# Fitting a minibinder to a Ralstonia transmembrane protein

This site mixes greasy and charged chemistry on a largely helical surface. A binder must cover aromatic and aliphatic side chains while accommodating nearby glutamates and arginines, which are costly to strip of water without a partner.

The target is a transmembrane protein from Ralstonia, possibly just one domain of it, and the binder has 65 residues. All structures and binding effects here are model predictions, not experimental findings.

Target sequence: MTSRANMSDDVTLKERAETDPVLQRVLETYCDMCHGLARDYWKGFLEISATNDPASAMALASAYAAKFEEVIARKAAEYEAEAGIPGLGERYLAYIEEERERLLQEYQRDPAALRRSLGAPQLVPETAPARQDRQRMSMGELAARTAVRATVWTLVRDAIRAILR

Starting binder: MSIEEILEEIIEKLEEILEKIKEYAKENGLSGEEEERVFGAYLQVYLAKTKAQRELKRVRRRKRR

Computed backbone of the complex, before any changes:
């Protein structure tokens, strides 16, 4: 029983599939399944965000994500053992991670579009009539509050970039 | 400093950022587009942490050779 099979075997598995049509079809089947799992992950996550206040949604999303990680780790091991293909478990996890990151980029570009494509609820009605949240706050106060929140978001984004460089 | 130590530090800092985003959400009412943006930032940091944790596992397996 060797744990080194996870890293080296994943790279070798992808390379072998380039010239092995049977293995290529096997990996494509897992890829399709994993893309479905990533979309299911996102749909559930977006449903949580739409049905809870933001702070509660973050706590629930964290618990949901932790359970998801536990399940896919177990399945990765099971699929590798069942198929007898060294590296398949790591490849399974990689397919899920890659698609979740792709969907994150779609979400960041256009959250409403991703919600529609996954059948998840919208946070803001798309065809609402005149806004009901008419404000007594001056436009200066509204602009100041908006600028503070945007600044914090920018700082968080910048901190992420600095950490991940 | 080893690559393992760097990854451990990155994970710790990402966890700190996740807590800061949650605190911001608790202290400030979020709605509409602002909620989408802040929630997206939370998701981005969470996925980055997951990726770093997976890479840390790979590095630890390599060191056992």

Each mutant is built on the running best and compared with it. Substitutions are always in the binder, and target residues are marked as such.

## The near end and middle of the second helix

Should E35R/F39Y go into affinity maturation? Early in the binder's second helix, E35 rests against target P54 and L123, while F39 contacts target F45, S49, A57 and M58.

Prediction: Yes; the pair seems to boost binding and becomes the running best. R35 adds a salt bridge to target E126 and a hydrogen bond to the target V124 backbone. Y39 keeps the ring's packing, reaches target P54, Y107 and L123, and hydrogen-bonds to the target S49 backbone. Either substitution could account for the gain.

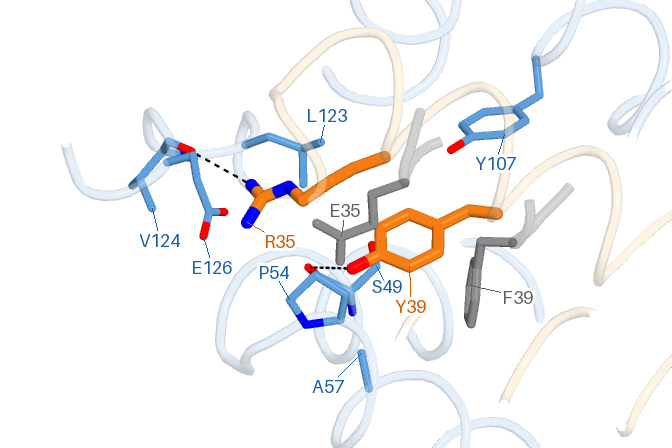
E35R/F39Y near target S49, Y107 and E126, with old side chains gray, new ones orange and target residues blue. Here and below, any dashes link polar atoms that lie close in one sampled model; the text follows the consensus of the predictions, so the two can differ.

Is binding lower or higher after L30F/Y39H? L30, in the binder's loop, touches target P54, and Y39 fills the pocket beside target F45.

Prediction: Much lower. The pose shifts, and F30 still meets target P54, but H39 retains only target F45, S49 and M58. A smaller, more polar ring probably fills the pocket poorly, though F30 may contribute.

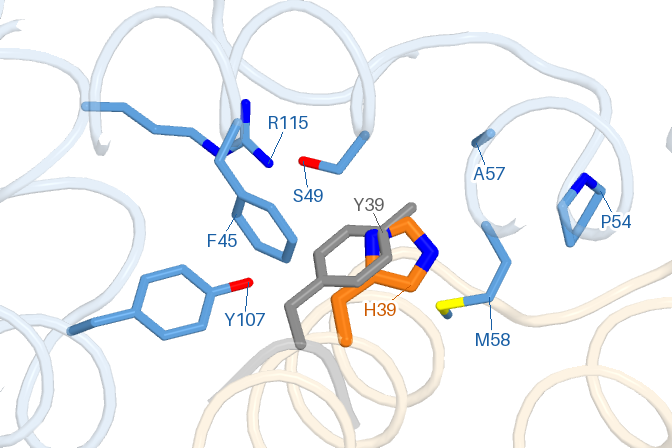
Y39H among target F45, S49, M58 and Y107.

Is L43V/R62S deleterious to binding? L43 lies against target Y41, W42 and F45, while R62, near the binder's tail, grazes target N6.

Prediction: Yes, deleterious. V43 loses target Y41, and S62 has no lasting contact. Valine's shorter reach and lower helix propensity may be responsible, but neither substitution is tested alone.

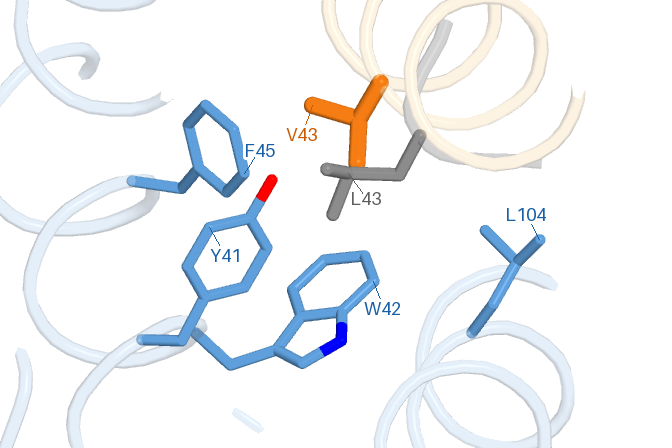
L43V beside target Y41, W42 and F45.

Should Y24L/Y39E be carried forward? Y24, on the first helix, contacts target V148 and hydrogen-bonds to target R149. Y39 occupies its pocket.

Prediction: No; the pair seems to undermine binding severely. L24 keeps only target V148. E39 hydrogen-bonds to target S49 but gives up the ring's packing, and neighbouring E36 loses its salt bridge. A carboxylate probably suits this largely nonpolar pocket badly, although the losses at 24 may also count.

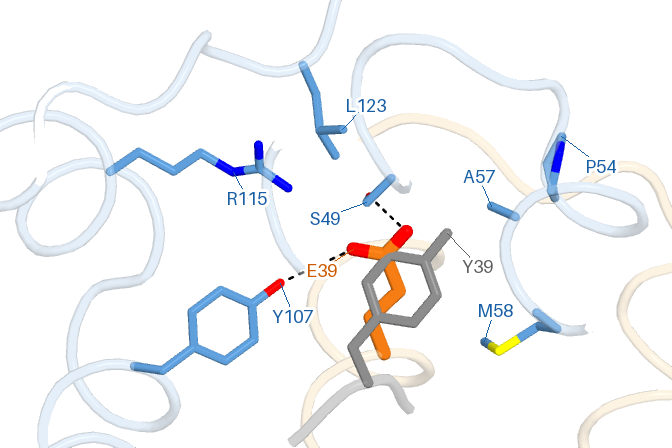
Y39E with target S49, A57, M58 and Y107.

Does E36K lower or raise binding? E36 forms a salt bridge with target R115, hydrogen-bonds to target Y107 and nestles against target P111 and L123.

Prediction: It lowers binding sharply. The complex has no reliable modelled arrangement, so new contacts cannot be assigned. Lysine cannot reproduce the carboxylate's interactions and would likely repel target R115.

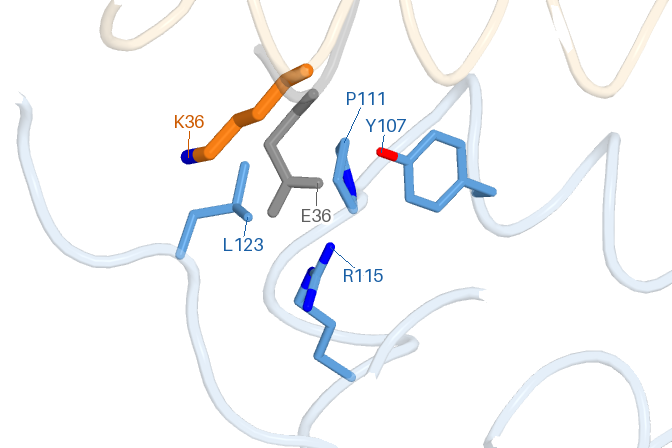
E36K near target Y107, P111 and R115.

Is L47I/R62K harmful to binding? L47, midway along the second helix, sits against target R100 and L104. R62 only brushes target N6.

Prediction: Yes, harmful. I47 trades target L104 for target E97 and E101, while K62 stays peripheral. Exchanging a hydrophobic partner for acidic ones is a plausible cause, though the pairing leaves it uncertain.

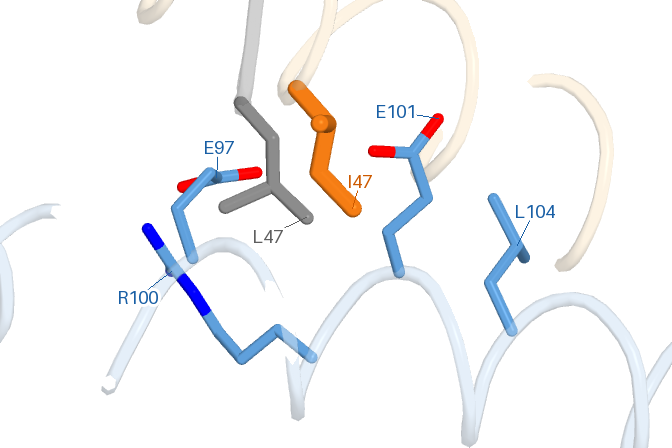
L47I among target E97, R100, E101 and L104.

Should Y42F be carried forward? Y42, on the second helix, leans on target M58 and hydrogen-bonds to target S62.

Prediction: Yes; it seems to improve binding and joins the running best. F42 keeps the methionine contact without the hydrogen bond. Perhaps that bond does not repay the cost of removing water from the hydroxyl.

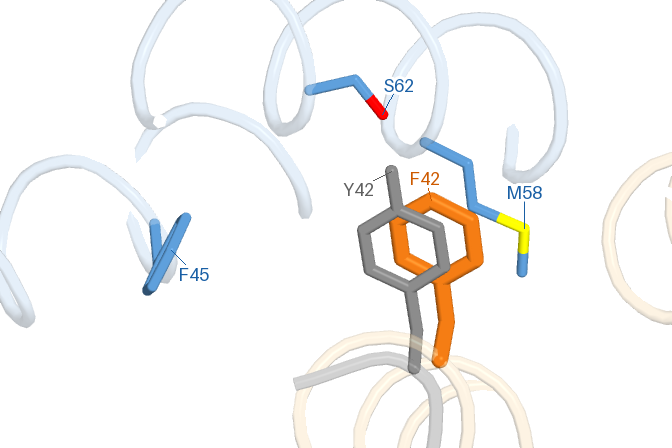
Y42F beside target F45, M58 and S62.

## Around target Y107 and R115

Is binding lower or higher after E36K/R64Q? E36 engages target Y107 and R115, whereas R64, at the tail, has no consistent partner.

Prediction: Far lower. No dependable docking emerges. E36K has a similar effect alone, so it probably explains this result, and R64Q offers no rescue.

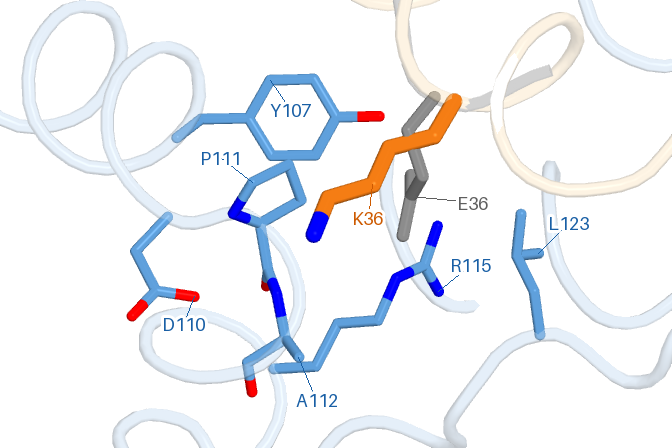
E36K laid onto the earlier design's pose, near target Y107 and R115.

Is A25L/E36W deleterious? A25, on the first helix, fits against target P54, A55 and M58, and E36 pairs with target R115.

Prediction: Yes, severely. Again the binder's placement is uncertain. Tryptophan removes the negative charge, and both substitutions add bulk that may crowd the interface.

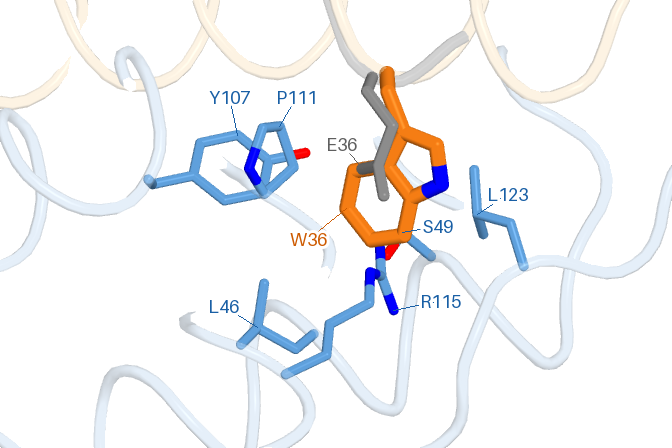
E36W laid onto the earlier design's pose, among target Y107, P111, R115 and L123.

## Along the target helix from F45 to E69

Should Y46F/T50I go into affinity maturation? On the second helix, Y46 contacts target S62 and A65 and hydrogen-bonds to the target S62 backbone. T50 touches target E69.

Prediction: Yes; the pair seems to strengthen binding and joins the running best. F46 and I50 keep the same packing partners without their hydroxyls. Elsewhere, L47 swaps target L104 for target F45, and K51 loses a salt bridge to target E101. Easier burial of nonpolar side chains may explain the gain, which belongs to the pair.

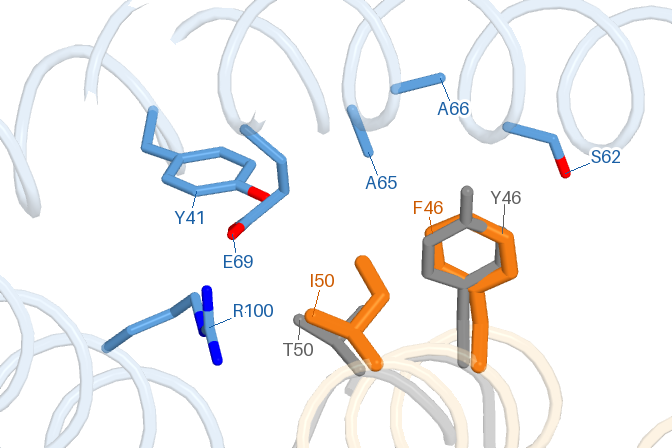
Y46F/T50I with target S62, A65 and E69.

Does Y39A/R58Q lower or raise binding? In the running best, Y39 contacts target F45, S49, A57 and A61, and its hydrogen bond now goes to the target F45 backbone. Binder R58 skims target E90.

Prediction: It lowers binding greatly. A39 reaches only target F45, the binder shifts, and I21, A25 and F46 lose contacts. Q58 remains marginal, so the emptied pocket is the likelier cause.

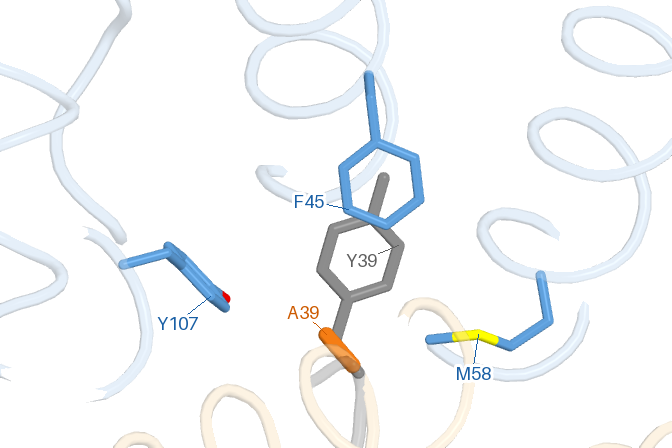
Y39A near target F45, M58 and Y107, with the old binder laid onto the new pose.

## The rim of the interface

Is K22Y deleterious? K22, on the first helix, lies against target M58.

Prediction: No, it is about neutral, and the running best stands. In a shifted pose, Y22 adds target A55, S138, M139 and L142. The contacts do not explain why this broader coverage brings no gain.

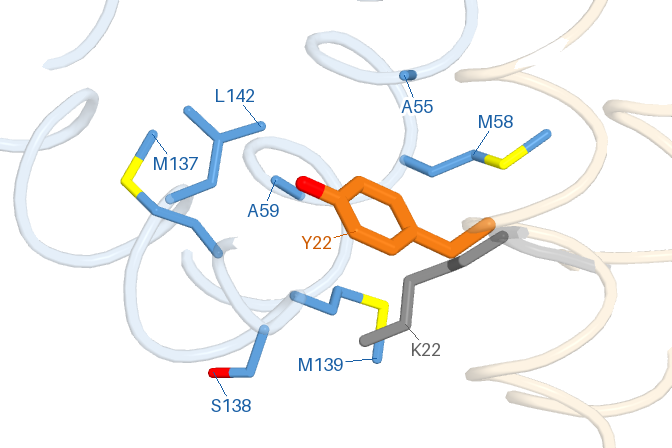
K22Y near target A55, M58, M139 and L142.

Should G32I/R54M be carried forward? G32, in the loop, just reaches target L123. Binder R54, far along the second helix, contacts target L93 and forms a salt bridge with target E97.

Prediction: Optional; binding seems unaffected, and the pair is left out. I32 settles against target L123, V124 and P125, but M54 and R35 both lack the earlier salt bridges. Gains and losses may cancel.

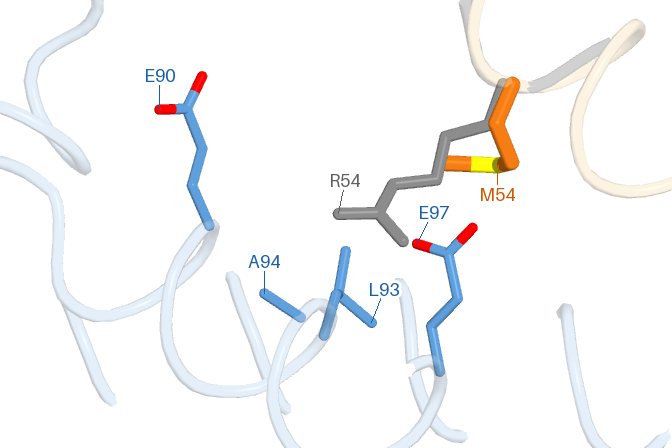
R54M near target E90, L93 and E97.

## The pocket between target F45 and Y107

Is binding lower or higher after Y39H alone? Y39 spans target F45, S49, A57 and A61 and bonds to the target backbone.

Prediction: Much lower. H39 touches target F45, S49 and M58 without that hydrogen bond, and I21, A25 and F46 lose contacts. Histidine suffices to cause a large drop, suggesting that the pocket needs a larger, more hydrophobic ring.

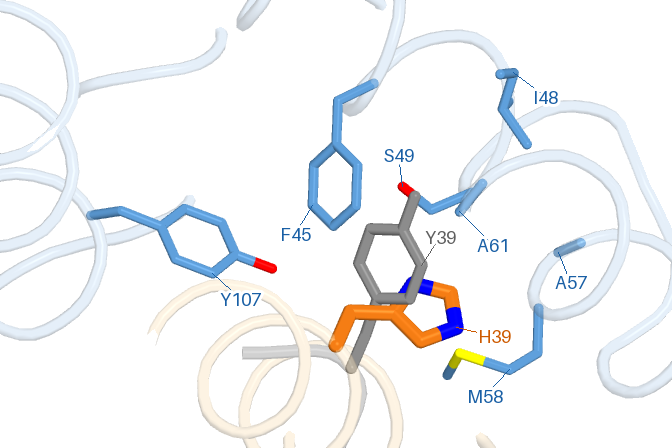
Y39H among target F45, S49, A57 and A61.

Is E36Q/Y39I harmful? E36 holds target Y107 and R115, while Y39, a helical turn away, lies against target F45.

Prediction: Yes, very. The pose shifts, and Q36 preserves the hydrogen bonds to target Y107 but not the salt bridge. I39 contacts target F45, S49 and Y107, losing target A57, A61 and the backbone bond. The missing charge, the missing ring or both could be responsible.

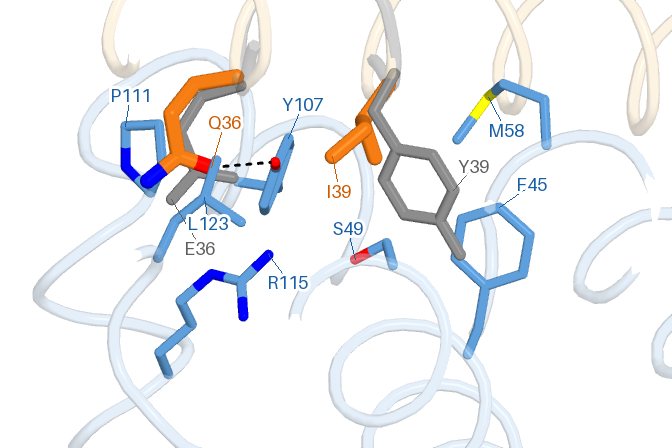
E36Q/Y39I near target F45, Y107 and R115, with the old binder laid onto the new pose.

Should E36R go into affinity maturation? E36 places its carboxylate by target Y107 and R115.

Prediction: No; it seems to undermine binding badly. The model finds no convincing placement. Like lysine, arginine would bring positive charge up to target R115, a likely source of repulsion.

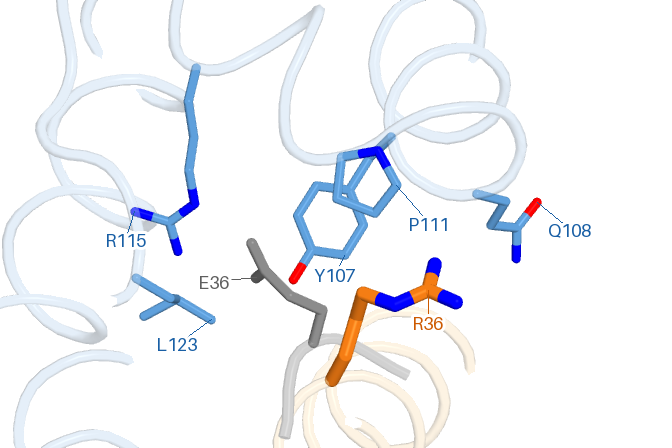
E36R near target Y107, P111 and R115.

Does E36R/G40L lower or raise binding? E36 pairs with target R115, and G40, a turn further on, lightly touches target L104, Y107 and Q108.

Prediction: It lowers binding steeply. The binder again lacks a trustworthy position. Since E36R does this alone, little can be learned about leucine at 40.

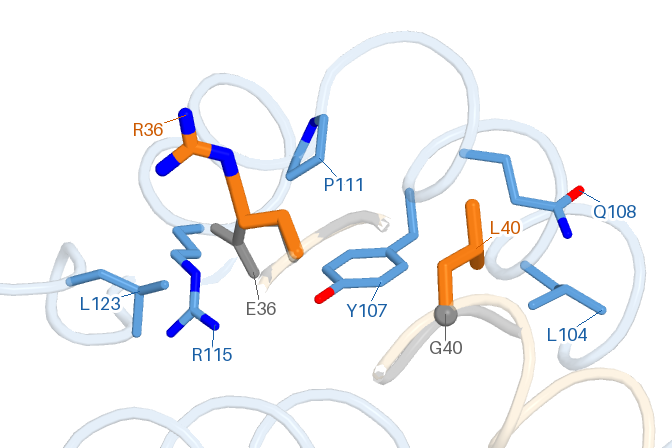
E36R/G40L laid onto the earlier design's pose, near target L104, Y107 and R115.

## The acidic residues at either edge

Is K51H deleterious? K51, on the second helix, rests against target E97.

Prediction: No, it is essentially neutral and is not adopted. The pose shifts, with H51 hydrogen-bonding to target E97 and touching target I160. Lysine's charge appears dispensable here.

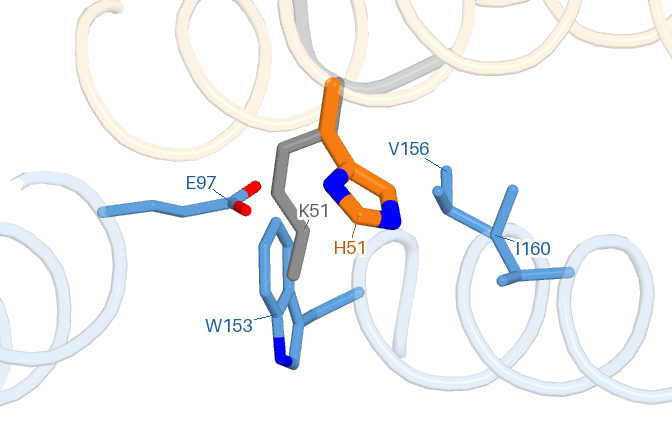
K51H near target E97 and I160, with the old binder laid onto the new pose.

Should R35M/K51L be carried forward? R35 now hydrogen-bonds to the backbone of target S49 and N52, pairs with target E126 and lies against target P54 and L123. K51 touches target E97.

Prediction: No; the pair seems to weaken binding. In a shifted pose, both new residues keep their packing partners, but M35 loses arginine's polar interactions. That loss is the likelier cause, given that 51 tolerates histidine, although leucine may behave differently.

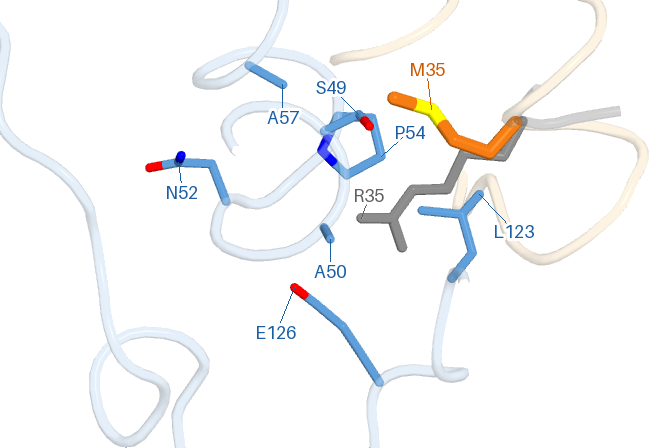
R35M near target S49, N52, P54 and E126.

## What this target wants

The overall best carries E35R/F39Y/Y42F/Y46F/T50I. It is predicted to bind far better than the starting design, with a confidently modelled interface.

Final binder: MSIEEILEEIIEKLEEILEKIKEYAKENGLSGEERERVYGAFLQVFLAKIKAQRELKRVRRRKRR

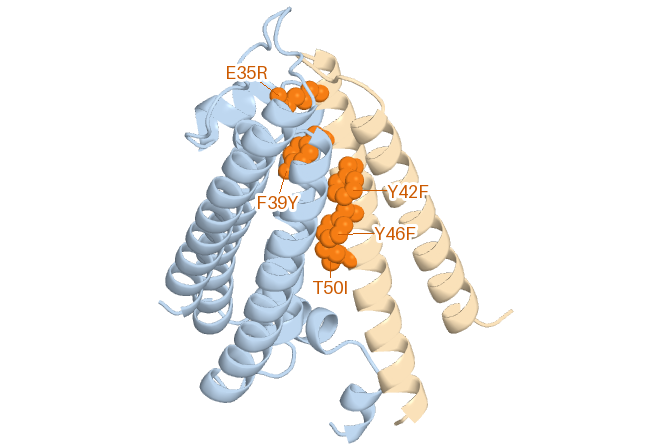
The final complex, with the target pale blue, the binder pale orange and side chains that differ from the start as orange spheres.

The predictions most strongly favor glutamate at binder position 36, facing target Y107 and R115, and a large aromatic ring at 39, beside target F45. Tyrosine at 39 and arginine at 35 are favored as a pair, both supplying hydrogen bonds to the target backbone.

Further along the helix, they favor nonpolar side chains: phenylalanine at 42 against target M58, phenylalanine at 46 together with isoleucine at 50, and, on evidence from paired substitutions, leucine at 43 and 47. Positions 22 and 51 appear more tolerant, and extra contacts there bring no predicted benefit.

Above all, the predictions argue against positive charge at 36 and histidine at 39. Every other mutant that removes E36 or the ring at 39 also fares far worse, so both are best preserved.